Side-chain substitutions in a minibinder against an ArsR family regulator

The target, an ArsR family transcriptional regulator from the TACK group, or possibly one domain of it: MELRYWPYVIPLPMRKENRLRFLLKVFGSDVAVGILELTPLEGKIAQKELIEKLPYSNKTIINHLNSLVSMGVLRESMEKVVRCGRHVWVKYYSLSEIGRWIALLIGPKEPVERKLLERVVRESFRLYVKSLLELCEKYELHIDLLLSIVDEELKRLRSSG

The starting design, an 81-residue minibinder: GKLTPEERRERRKELRKELRKVVVQMLRILVRPFLDVLEALFNGEDPREAAIEYIKALLEVMIMEDEADAMFEEIKELEDQ

Computed backbone of the complex, before any changes:
Amino acid sequence: MELRYWPYVIPLPMRKENRLRFLLKVFGSDVAVGILELTPLEGKIAQKELIEKLPYSNKTIINHLNSLVSMGVLRESMEKVVRCGRHVWVKYYSLSEIGRWIALLIGPKEPVERKLLERVVRESFRLYVKSLLELCEKYELHIDLLLSIVDEELKRLRSSG
Amino acid sequence: GKLTPEERRERRKELRKELRKVVVQMLRILVRPFLDVLEALFNGEDPREAAIEYIKALLEVMIMEDEADAMFEEIKELEDQ
């Protein structure tokens, strides 16, 4: 099943009840917030590391990880790693494009290297612009709405900076 | 009641004006907290207050979307006549 999200600024599930569930499960859960704070903006983290670093039961952490993957916030992968001549499957998690934006909204626990921050912000802004264009297309409105709003808000940031 | 062709044209025009107004407000509500989060991050400040306002804005936009959809659907019905 293909997940569809709206509003496109933060992609939320198309159905209204799923949007509220998404917001509550991500921003209303200390476990989910803790997972996202520990998950790097770029790269991946082993499931084992999350379990070791968070003060919750293994079952609770794994259930929340599965939920975050199901909602499209995290991506799950498995890799074979050789240890002492044996192959061991290691489960990893990484942020999706929407997951990186959510992690920025939550606030990273560690300072973010400026080059990485700029890259993730650029990705998030592209998604934001795409979402605004799709909204304009949905209601048959001209793109000048996007340009005027963005220009106005950028002027506010510069004058307050 | 049944609308005359002139009344349909005036209703469509009014609905398009209101739809644009609602959609502009939806976009505005989302843009400000987004940019406030960015400002906090680049200044090394805590983005949490701006992020909370963004989440509240998303909830408000969900309500406004129902209003926008209803207006757009009525516009399309009037155009099909």
């Amino acid at each position: 099943m293909e997940l569809r999200y709206w509003p496109y600024v933060i992609p939320l599930p198309m159905r209204k009840e799923n949007r509220l569930r998404f917001l509550l499960k991500v921003f209303g859960s200390d476990v989910a917030v803790g997972i996202l704070e520990l998950t790097p903006l770029e790269g991946k983290i082993a499931q084992k590391e999350l379990i070791e670093k968070l003060p919750y039961s293994n079952k609770t952490i794994i259930n929340h990880l599965n939920s975050l993957v199901s909602m499209g916030v995290l991506r799950e992968s498995m890799e074979k790693v050789v240890r002492c001549g044996r192959h061991v499957w290691v489960k990893y998690y990484s942020l999706s494009e929407i997951g990186r934006w959510i992690a920025l909204l939550i606030g990273p626990k560690e300072p973010v290297e400026r080059k990485l921050l700029e890259r993730v912000v650029r990705e998030s802004f592209r998604l934001y612009v795409k979402s605004l264009l799709e909204l304009c297309e949905k209601y048959e409105l001209h793109i000048d709405l996007l340009l005027s709003i963005v220009d106005e808000e950028l002027k506010r940031l510069r004058s307050s900076g | 009641g049944k609308l005359t062709p002139e009344e349909r044209r005036e209703r469509r025009k009014e609905l398009r004006k209101e739809l644009r107004k609602v959609v502009v407000q939806m976009l505005r509500i989302l843009v400000r907290p987004f940019l406030d989060v960015l400002e906090a991050l680049f200044n090394g400040e805590d983005p949490r207050e701006a992020a909370i306002e963004y989440i509240k804005a998303l909830l408000e936009v969900m309500i406004m979307e129902d209003e926008a959809d209803a207006m757009f659907e009525e516009i399309k019905e009037l155009e099909d006549q």

The site is largely helical. It includes the target's nonpolar Trp101, Val121, Phe125, Leu145 and Ile149, its charged Lys138, Glu153 and Arg156, and a loop around Trp6. The binder meets it with two helices. All structures and binding outcomes here come from computation, and none has been measured.

1. What happens with V31M in the binder's first helix and L58K in its second? Prediction: binding is about unchanged, so the starting design stays. Met31 keeps valine's contacts with the target's Ile149 and Glu153, adding Val150 and a backbone hydrogen bond to Tyr128. Lys58 loses leucine's contact with the target's Leu12. Gain and loss may cancel.

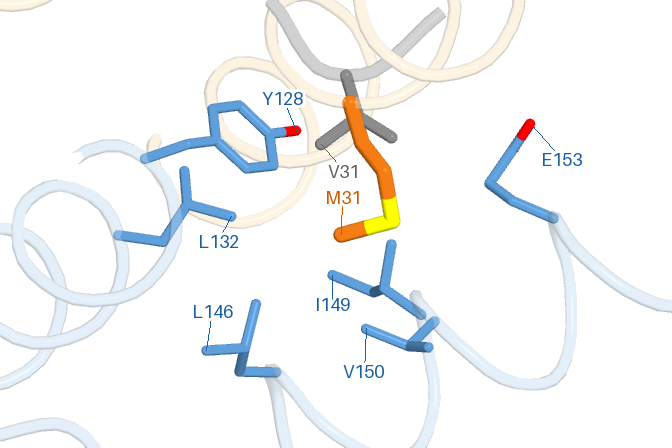
V31M near the target's Tyr128, Ile149, Val150 and Glu153, with the old side chain gray, the new one orange and target residues blue. Only one of the repeated predictions is pictured each time, with dashes for its possible hydrogen bonds; the discussion ignores those that don't recur across predictions.

2. How does the binder fare with L38Q in the first helix and K76I in the second? Prediction: it binds worse, and the variant is dropped. Leu38 rests against the target's Trp101 and Val121, which polar glutamine only grazes. Ile76 cannot replace lysine's salt bridge to the target's Glu140. Either loss could be responsible.

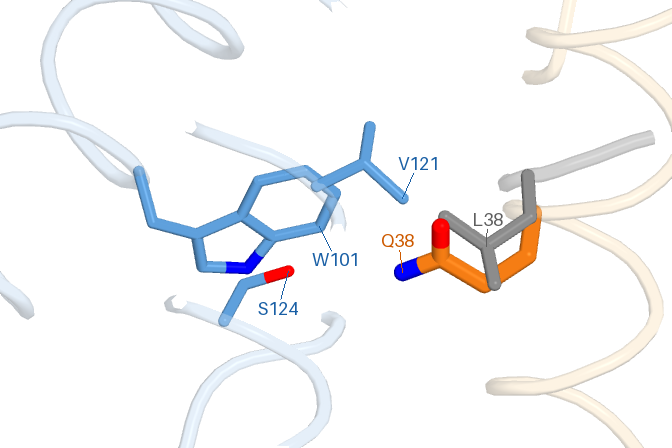
L38Q with the target's Trp101, Val121 and Ser124.

3. What do E39N and F42L do late in the first helix? Prediction: they boost binding, and this variant becomes the best design so far. Asn39 settles against the target's Leu157, which glutamate hardly reaches. Phe42 lies against the target's Arg114, Glu118 and Val121; Leu42 keeps Val121 and makes a backbone hydrogen bond to Arg114. A smaller side chain may seat the helix better, or removing a charge beside leucine may help.

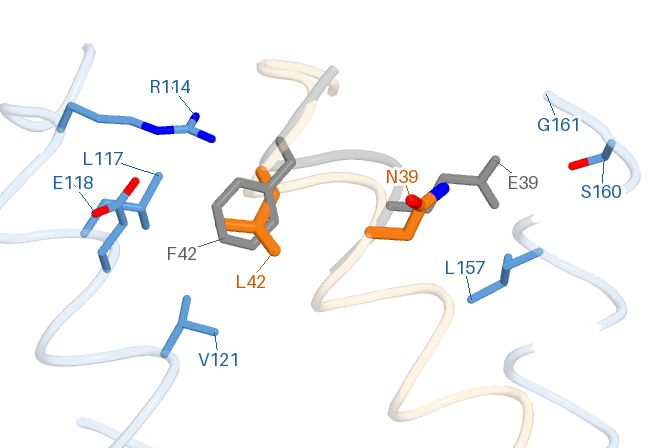
F42L and E39N with the target's Arg114, Glu118, Val121 and Leu157.

4. What follows from R32D in the first helix and F72L in the second? Prediction: the effect is negative, and neither is kept. The binder's Arg32 forms a salt bridge with the target's Glu153 while lying near its like-charged Arg156. Aspartate reverses these relationships and loses the packing against both. Leu72 keeps phenylalanine's contact with the target's Tyr139 but not Glu140, whose salt bridge to the binder's Lys76 also goes. Shorter side chains may cover too little surface.

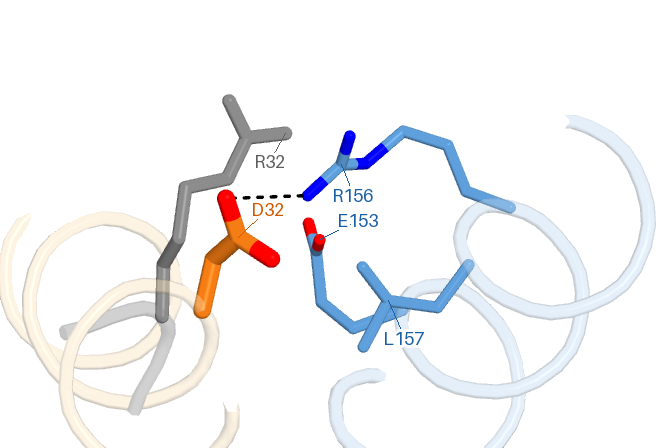
R32D with the target's Glu153, Arg156 and Leu157.

5. Suppose each helix gains a larger side chain, through V24I and F72W? Prediction: binding stays much the same, and the variant is set aside. Ile24 meets the target's Leu145 as valine does, and Trp72 covers the target's Tyr139 and Glu140 as phenylalanine does. The added bulk finds no new partner.

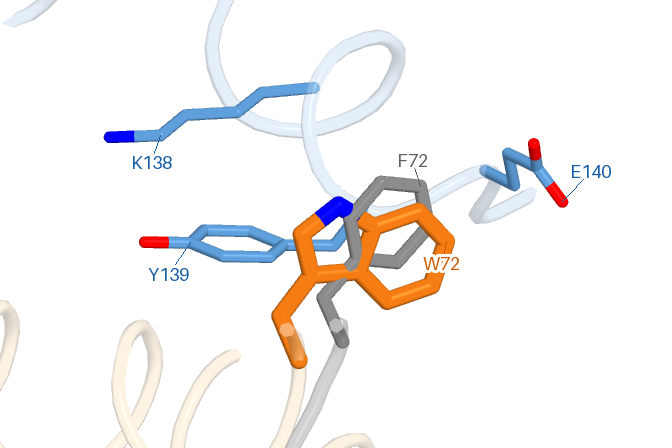
F72W with the target's Lys138, Tyr139 and Glu140.

6. What about R32H in the first helix with D69Y in the second? Prediction: the effect is neutral, so neither is adopted. His32 still packs against the target's Glu153 and Arg156, replacing arginine's salt bridge with hydrogen bonds to both. Tyr69 gives up aspartate's salt bridge to the target's Lys138 and hydrogen bond to Tyr139. Neither bridge seems indispensable, though histidine could be offsetting a loss.

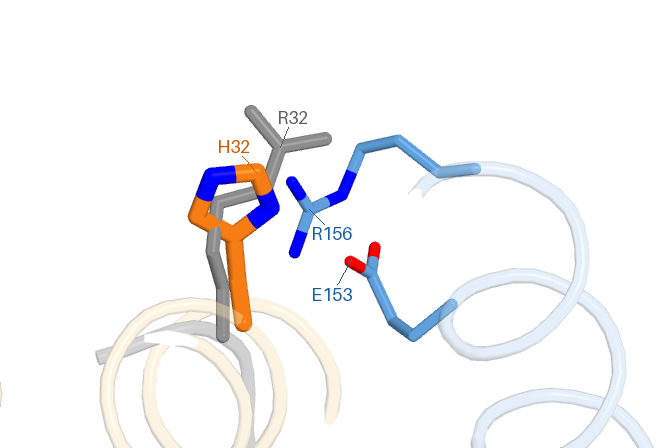
R32H with the target's Glu153 and Arg156.

7. How do F34Y and L38V, a turn apart in the first helix, affect binding? Prediction: there is little change, and the best design so far stands. Tyr34 keeps phenylalanine's contacts with the target's Trp101, Phe125 and Tyr128, reaches Val9, and hydrogen bonds to Ser124 and the backbone of Phe125. Val38 holds the target's Val121 but loses leucine's contact with Phe125. The new bonds may compensate for reduced packing.

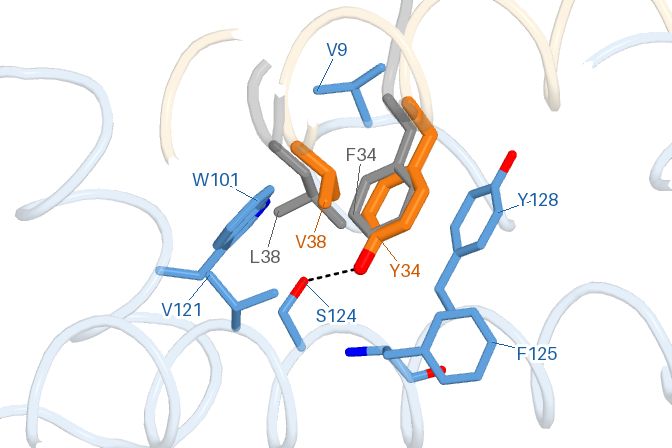
F34Y and L38V with the target's Trp101, Val121, Ser124, Phe125 and Tyr128.

8. What comes of R32W and L35Q, both in the first helix? Prediction: the variant binds far worse and is discarded. Trp32 makes no lasting contact, abandoning the target's Glu153 and Arg156. Gln35 loses leucine's packing against the target's Glu153 and Leu154 and merely brushes Leu157. The binder's Arg28 and Val31 also leave the target's Ile149, suggesting that this whole stretch loosens.

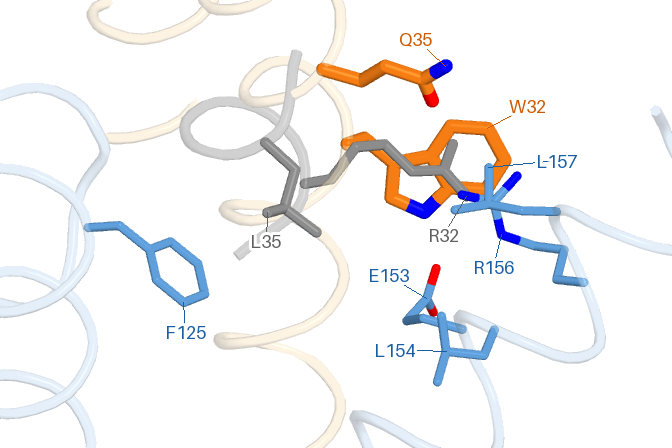
R32W and L35Q with the target's Glu153, Leu154, Arg156 and Leu157.

9. What if a tyrosine enters the first helix and another leaves the second, through N39Y and Y54V? Prediction: binding is about level, and the variant is not kept. Tyr39 loses asparagine's contact with the target's Leu157. Val54 touches the target's Val9 in place of tyrosine's partners Ile10, Leu105 and Tyr128. The contacts do not explain why these losses cost so little.

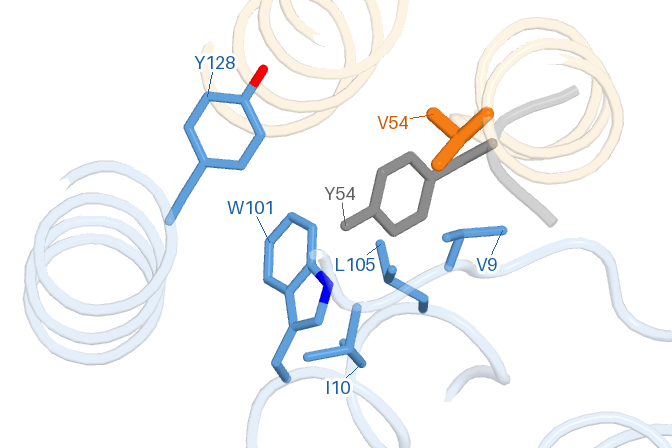
Y54V with the target's Val9, Ile10, Leu105 and Tyr128.

10. What is the effect of R16Q and L19V, earlier in the first helix? Prediction: binding hardly changes, and neither is carried forward. The binder's Arg16 only skims the target's Glu140, so glutamine's lack of contact forfeits little. The binder's Val19 meets the target's Tyr139 as leucine does, so a smaller nonpolar group appears sufficient.

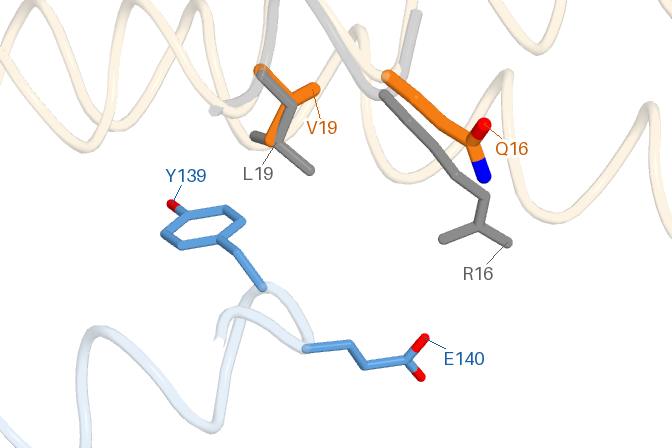
L19V and R16Q with the target's Tyr139 and Glu140.

11. How does R16Y in the first helix fare alongside E65R in the second? Prediction: the pair diminishes binding and is dropped. The binder's Tyr16 remains marginal, like the arginine it replaces. Glu65 hydrogen bonds to the target's Trp6 and forms salt bridges with its Arg19 and Lys138. Arg65 keeps only the packing on Trp6 and brings positive charge near Lys138, making this reversal the likelier cause.

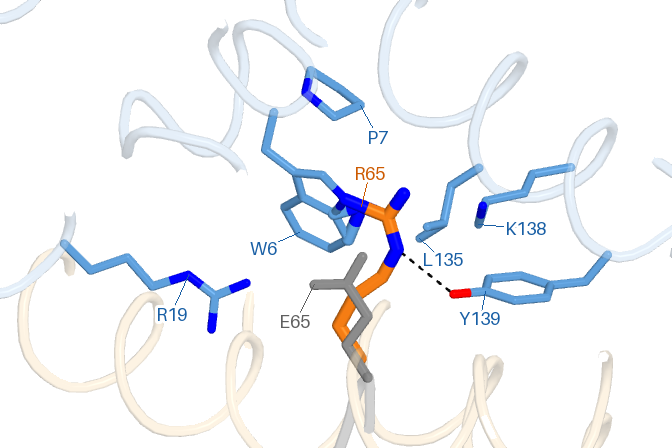
E65R with the target's Trp6, Arg19 and Lys138.

12. What do L38R and L42I do to the first helix? Prediction: their effect is negative, so both leucines stay. Arg38 keeps the target's Val121 but loses Phe125. Ile42 keeps the backbone hydrogen bond to the target's Arg114 but loses Val121. Since the Val38 variant also loses Phe125 without an overall predicted cost, the charge on this greasy patch or isoleucine's different branching may matter more.

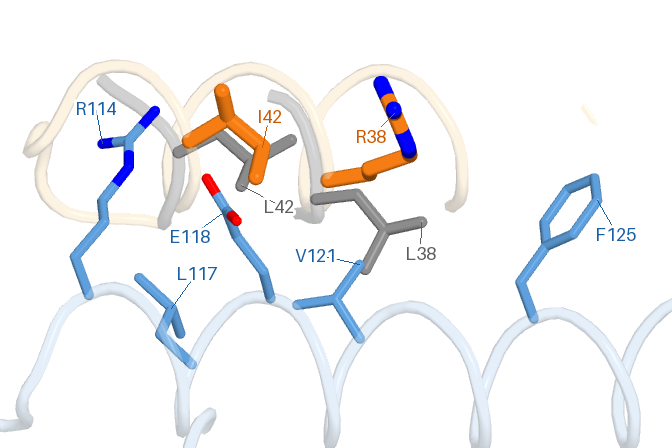
L42I and L38R with the target's Arg114, Val121 and Phe125.

13. What happens with L41V in the first helix and I55E in the second? Prediction: the variant binds worse and is set aside. Val41 trades leucine's contact with the target's Leu104 for Trp101, Leu117 and Val121. Glu55 loses isoleucine's contact with the target's Phe27. A carboxylate is a poor partner for an aromatic face, which may outweigh valine's new contacts.

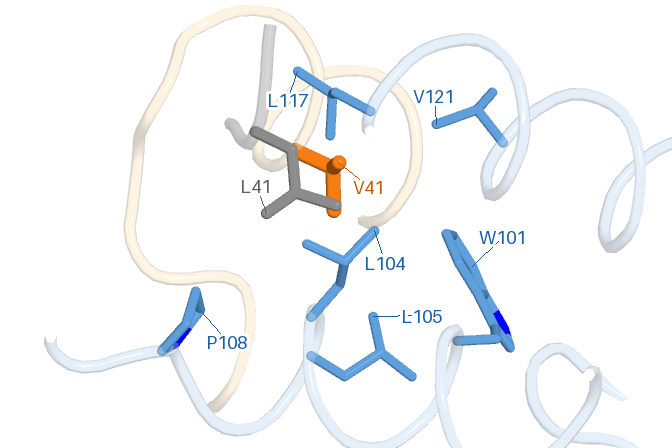
L41V with the target's Trp101, Leu104, Leu117 and Val121.

14. What about R28K in the first helix and F72Y in the second? Prediction: binding is essentially unchanged, and neither is adopted. Lys28 still lies along the target's Ile149 but lacks arginine's salt bridge to Glu152. Tyr72 preserves phenylalanine's packing on the target's Tyr139 and Glu140 and adds a hydrogen bond to the latter. All three aromatics seem acceptable at 72.

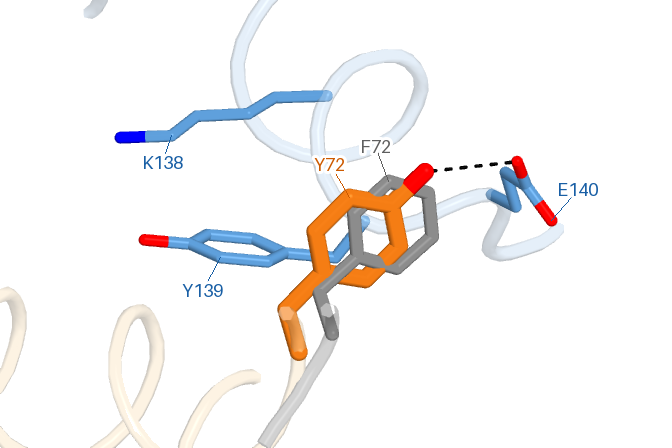
F72Y with the target's Lys138, Tyr139 and Glu140.

15. How does binding respond to L42Q in the first helix and E65F in the second? Prediction: it is diminished, and the variant is dropped. Gln42 loses both of leucine's target partners, Arg114 and Val121. Phe65 packs against the target's Arg19, Leu135 and Tyr139 but sacrifices glutamate's salt bridges and hydrogen bond. Each plausibly mismatches its surroundings: a polar group on a nonpolar patch, and an uncharged ring between positive charges.

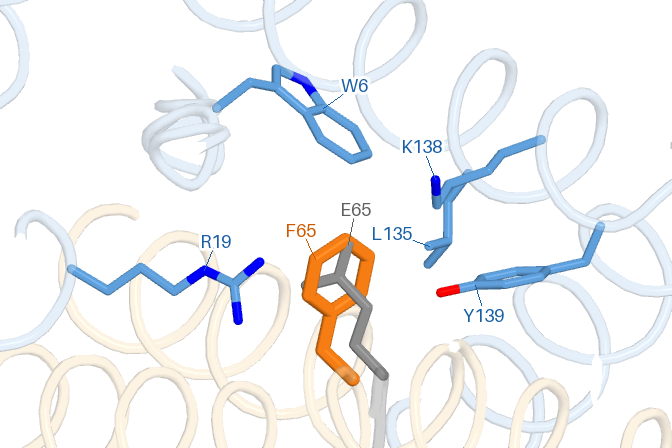
E65F with the target's Trp6, Arg19, Leu135, Lys138 and Tyr139.

16. What follows from P47V and V61A, both in the second helix? Prediction: the variant binds better and becomes the best design so far. Val47 grazes the target's Leu104, as proline does, and also Leu105. Ala61 gives up valine's faint contact with the target's Trp6. These contacts do not explain the gain. Both substitutions generally favor helix formation, and may help indirectly: the binder's Leu27 now reaches the target's Leu145, and its Leu41 reaches Leu117.

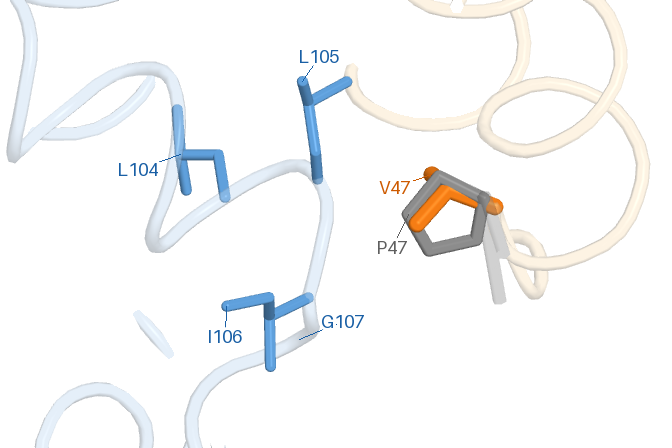
P47V with the target's Leu104, Leu105 and Ile106.

17. What do V23F and L27N, a turn apart in the first helix, bring? Prediction: the effect is negative, and neither is kept. The binder's Phe23 extends valine's contacts with the target's Tyr139 and Leu141 to Leu135, Cys136, Leu145 and Leu146. However, the binder's Leu27 nests among the target's Leu132, Leu135, Cys136, Leu145, Leu146 and Ile149, and asparagine keeps only Leu146. A polar amide probably suits this pocket poorly, though the larger ring could also crowd it.

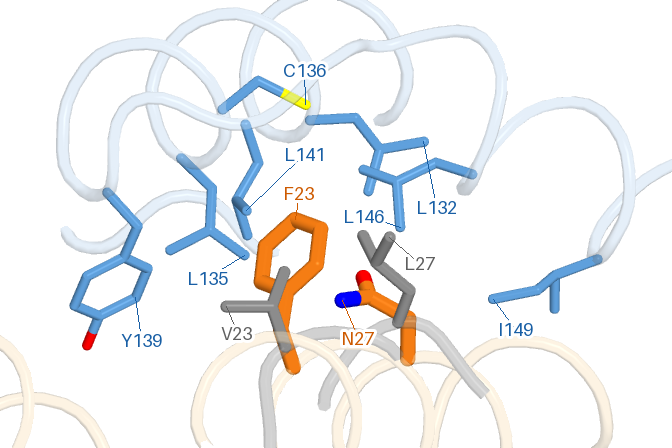
L27N and V23F with the target's Leu132, Leu135, Cys136, Tyr139, Leu146 and Ile149.

18. What if each helix takes an alanine, through R28A and I55A? Prediction: binding is greatly diminished, and the variant is discarded. Ala28 loses arginine's packing on the target's Ile149 and salt bridge to Glu152, while Ala55 loses the target's Phe27. The binder's Leu27, Leu30 and Val31 also shed contacts. Because the Lys28 variant manages without that bridge, lost packing is the likelier explanation.

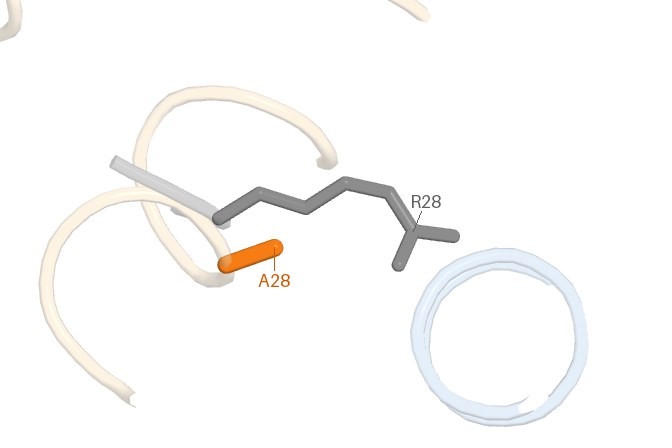
R28A, with the old binder laid onto the new pose and no target residue close enough to be drawn.

The best design overall is variant 16, carrying E39N, F42L, P47V and V61A: GKLTPEERRERRKELRKELRKVVVQMLRILVRPFLDVLNALLNGEDVREAAIEYIKALLEAMIMEDEADAMFEEIKELEDQ

It is predicted to bind far better than the starting design, and its modelled interface is confident.

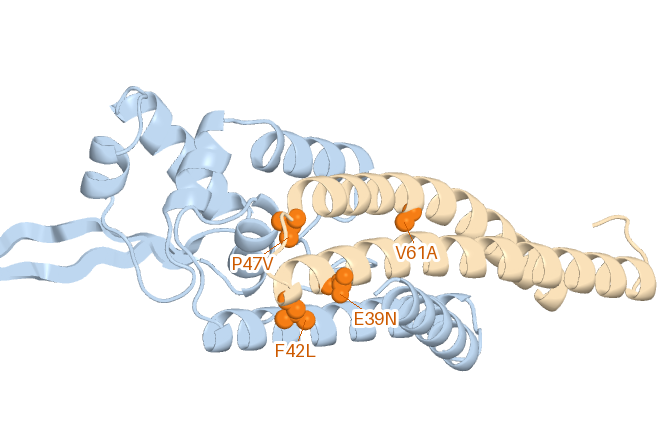
The whole final complex, with the target pale blue, the binder pale orange and side chains that differ from the start as orange spheres.

What does this target want from a binder? Because substitutions come in pairs, each preference is an inference. The predictions favor a nonpolar face on the binder's first helix: leucine at 27 in the pocket around the target's Leu132 and Ile149, an aromatic at 34 against its Trp101, Phe125 and Tyr128, leucine at 35 against its Leu154, and leucine or perhaps valine at 38 with leucine at 42 against its Val121. Beside this face, they favor a long side chain at binder position 28, and arginine or histidine at 32 to engage the target's Glu153 and Arg156.

On the second helix, the predictions favor isoleucine at 55 against the target's Phe27, glutamate at 65 between its Arg19 and Lys138, and an aromatic at 72 over its Tyr139 and Glu140, perhaps supported by the binder's Lys76. Valine at 47 and alanine at 61 are favored together.

The changes to avoid, on these predictions, are polar or charged groups at binder positions 27, 35, 38, 42 and 55, aspartate or tryptophan at 32, removal of the negative charge at 65, and trimming 28 and 55 to alanine.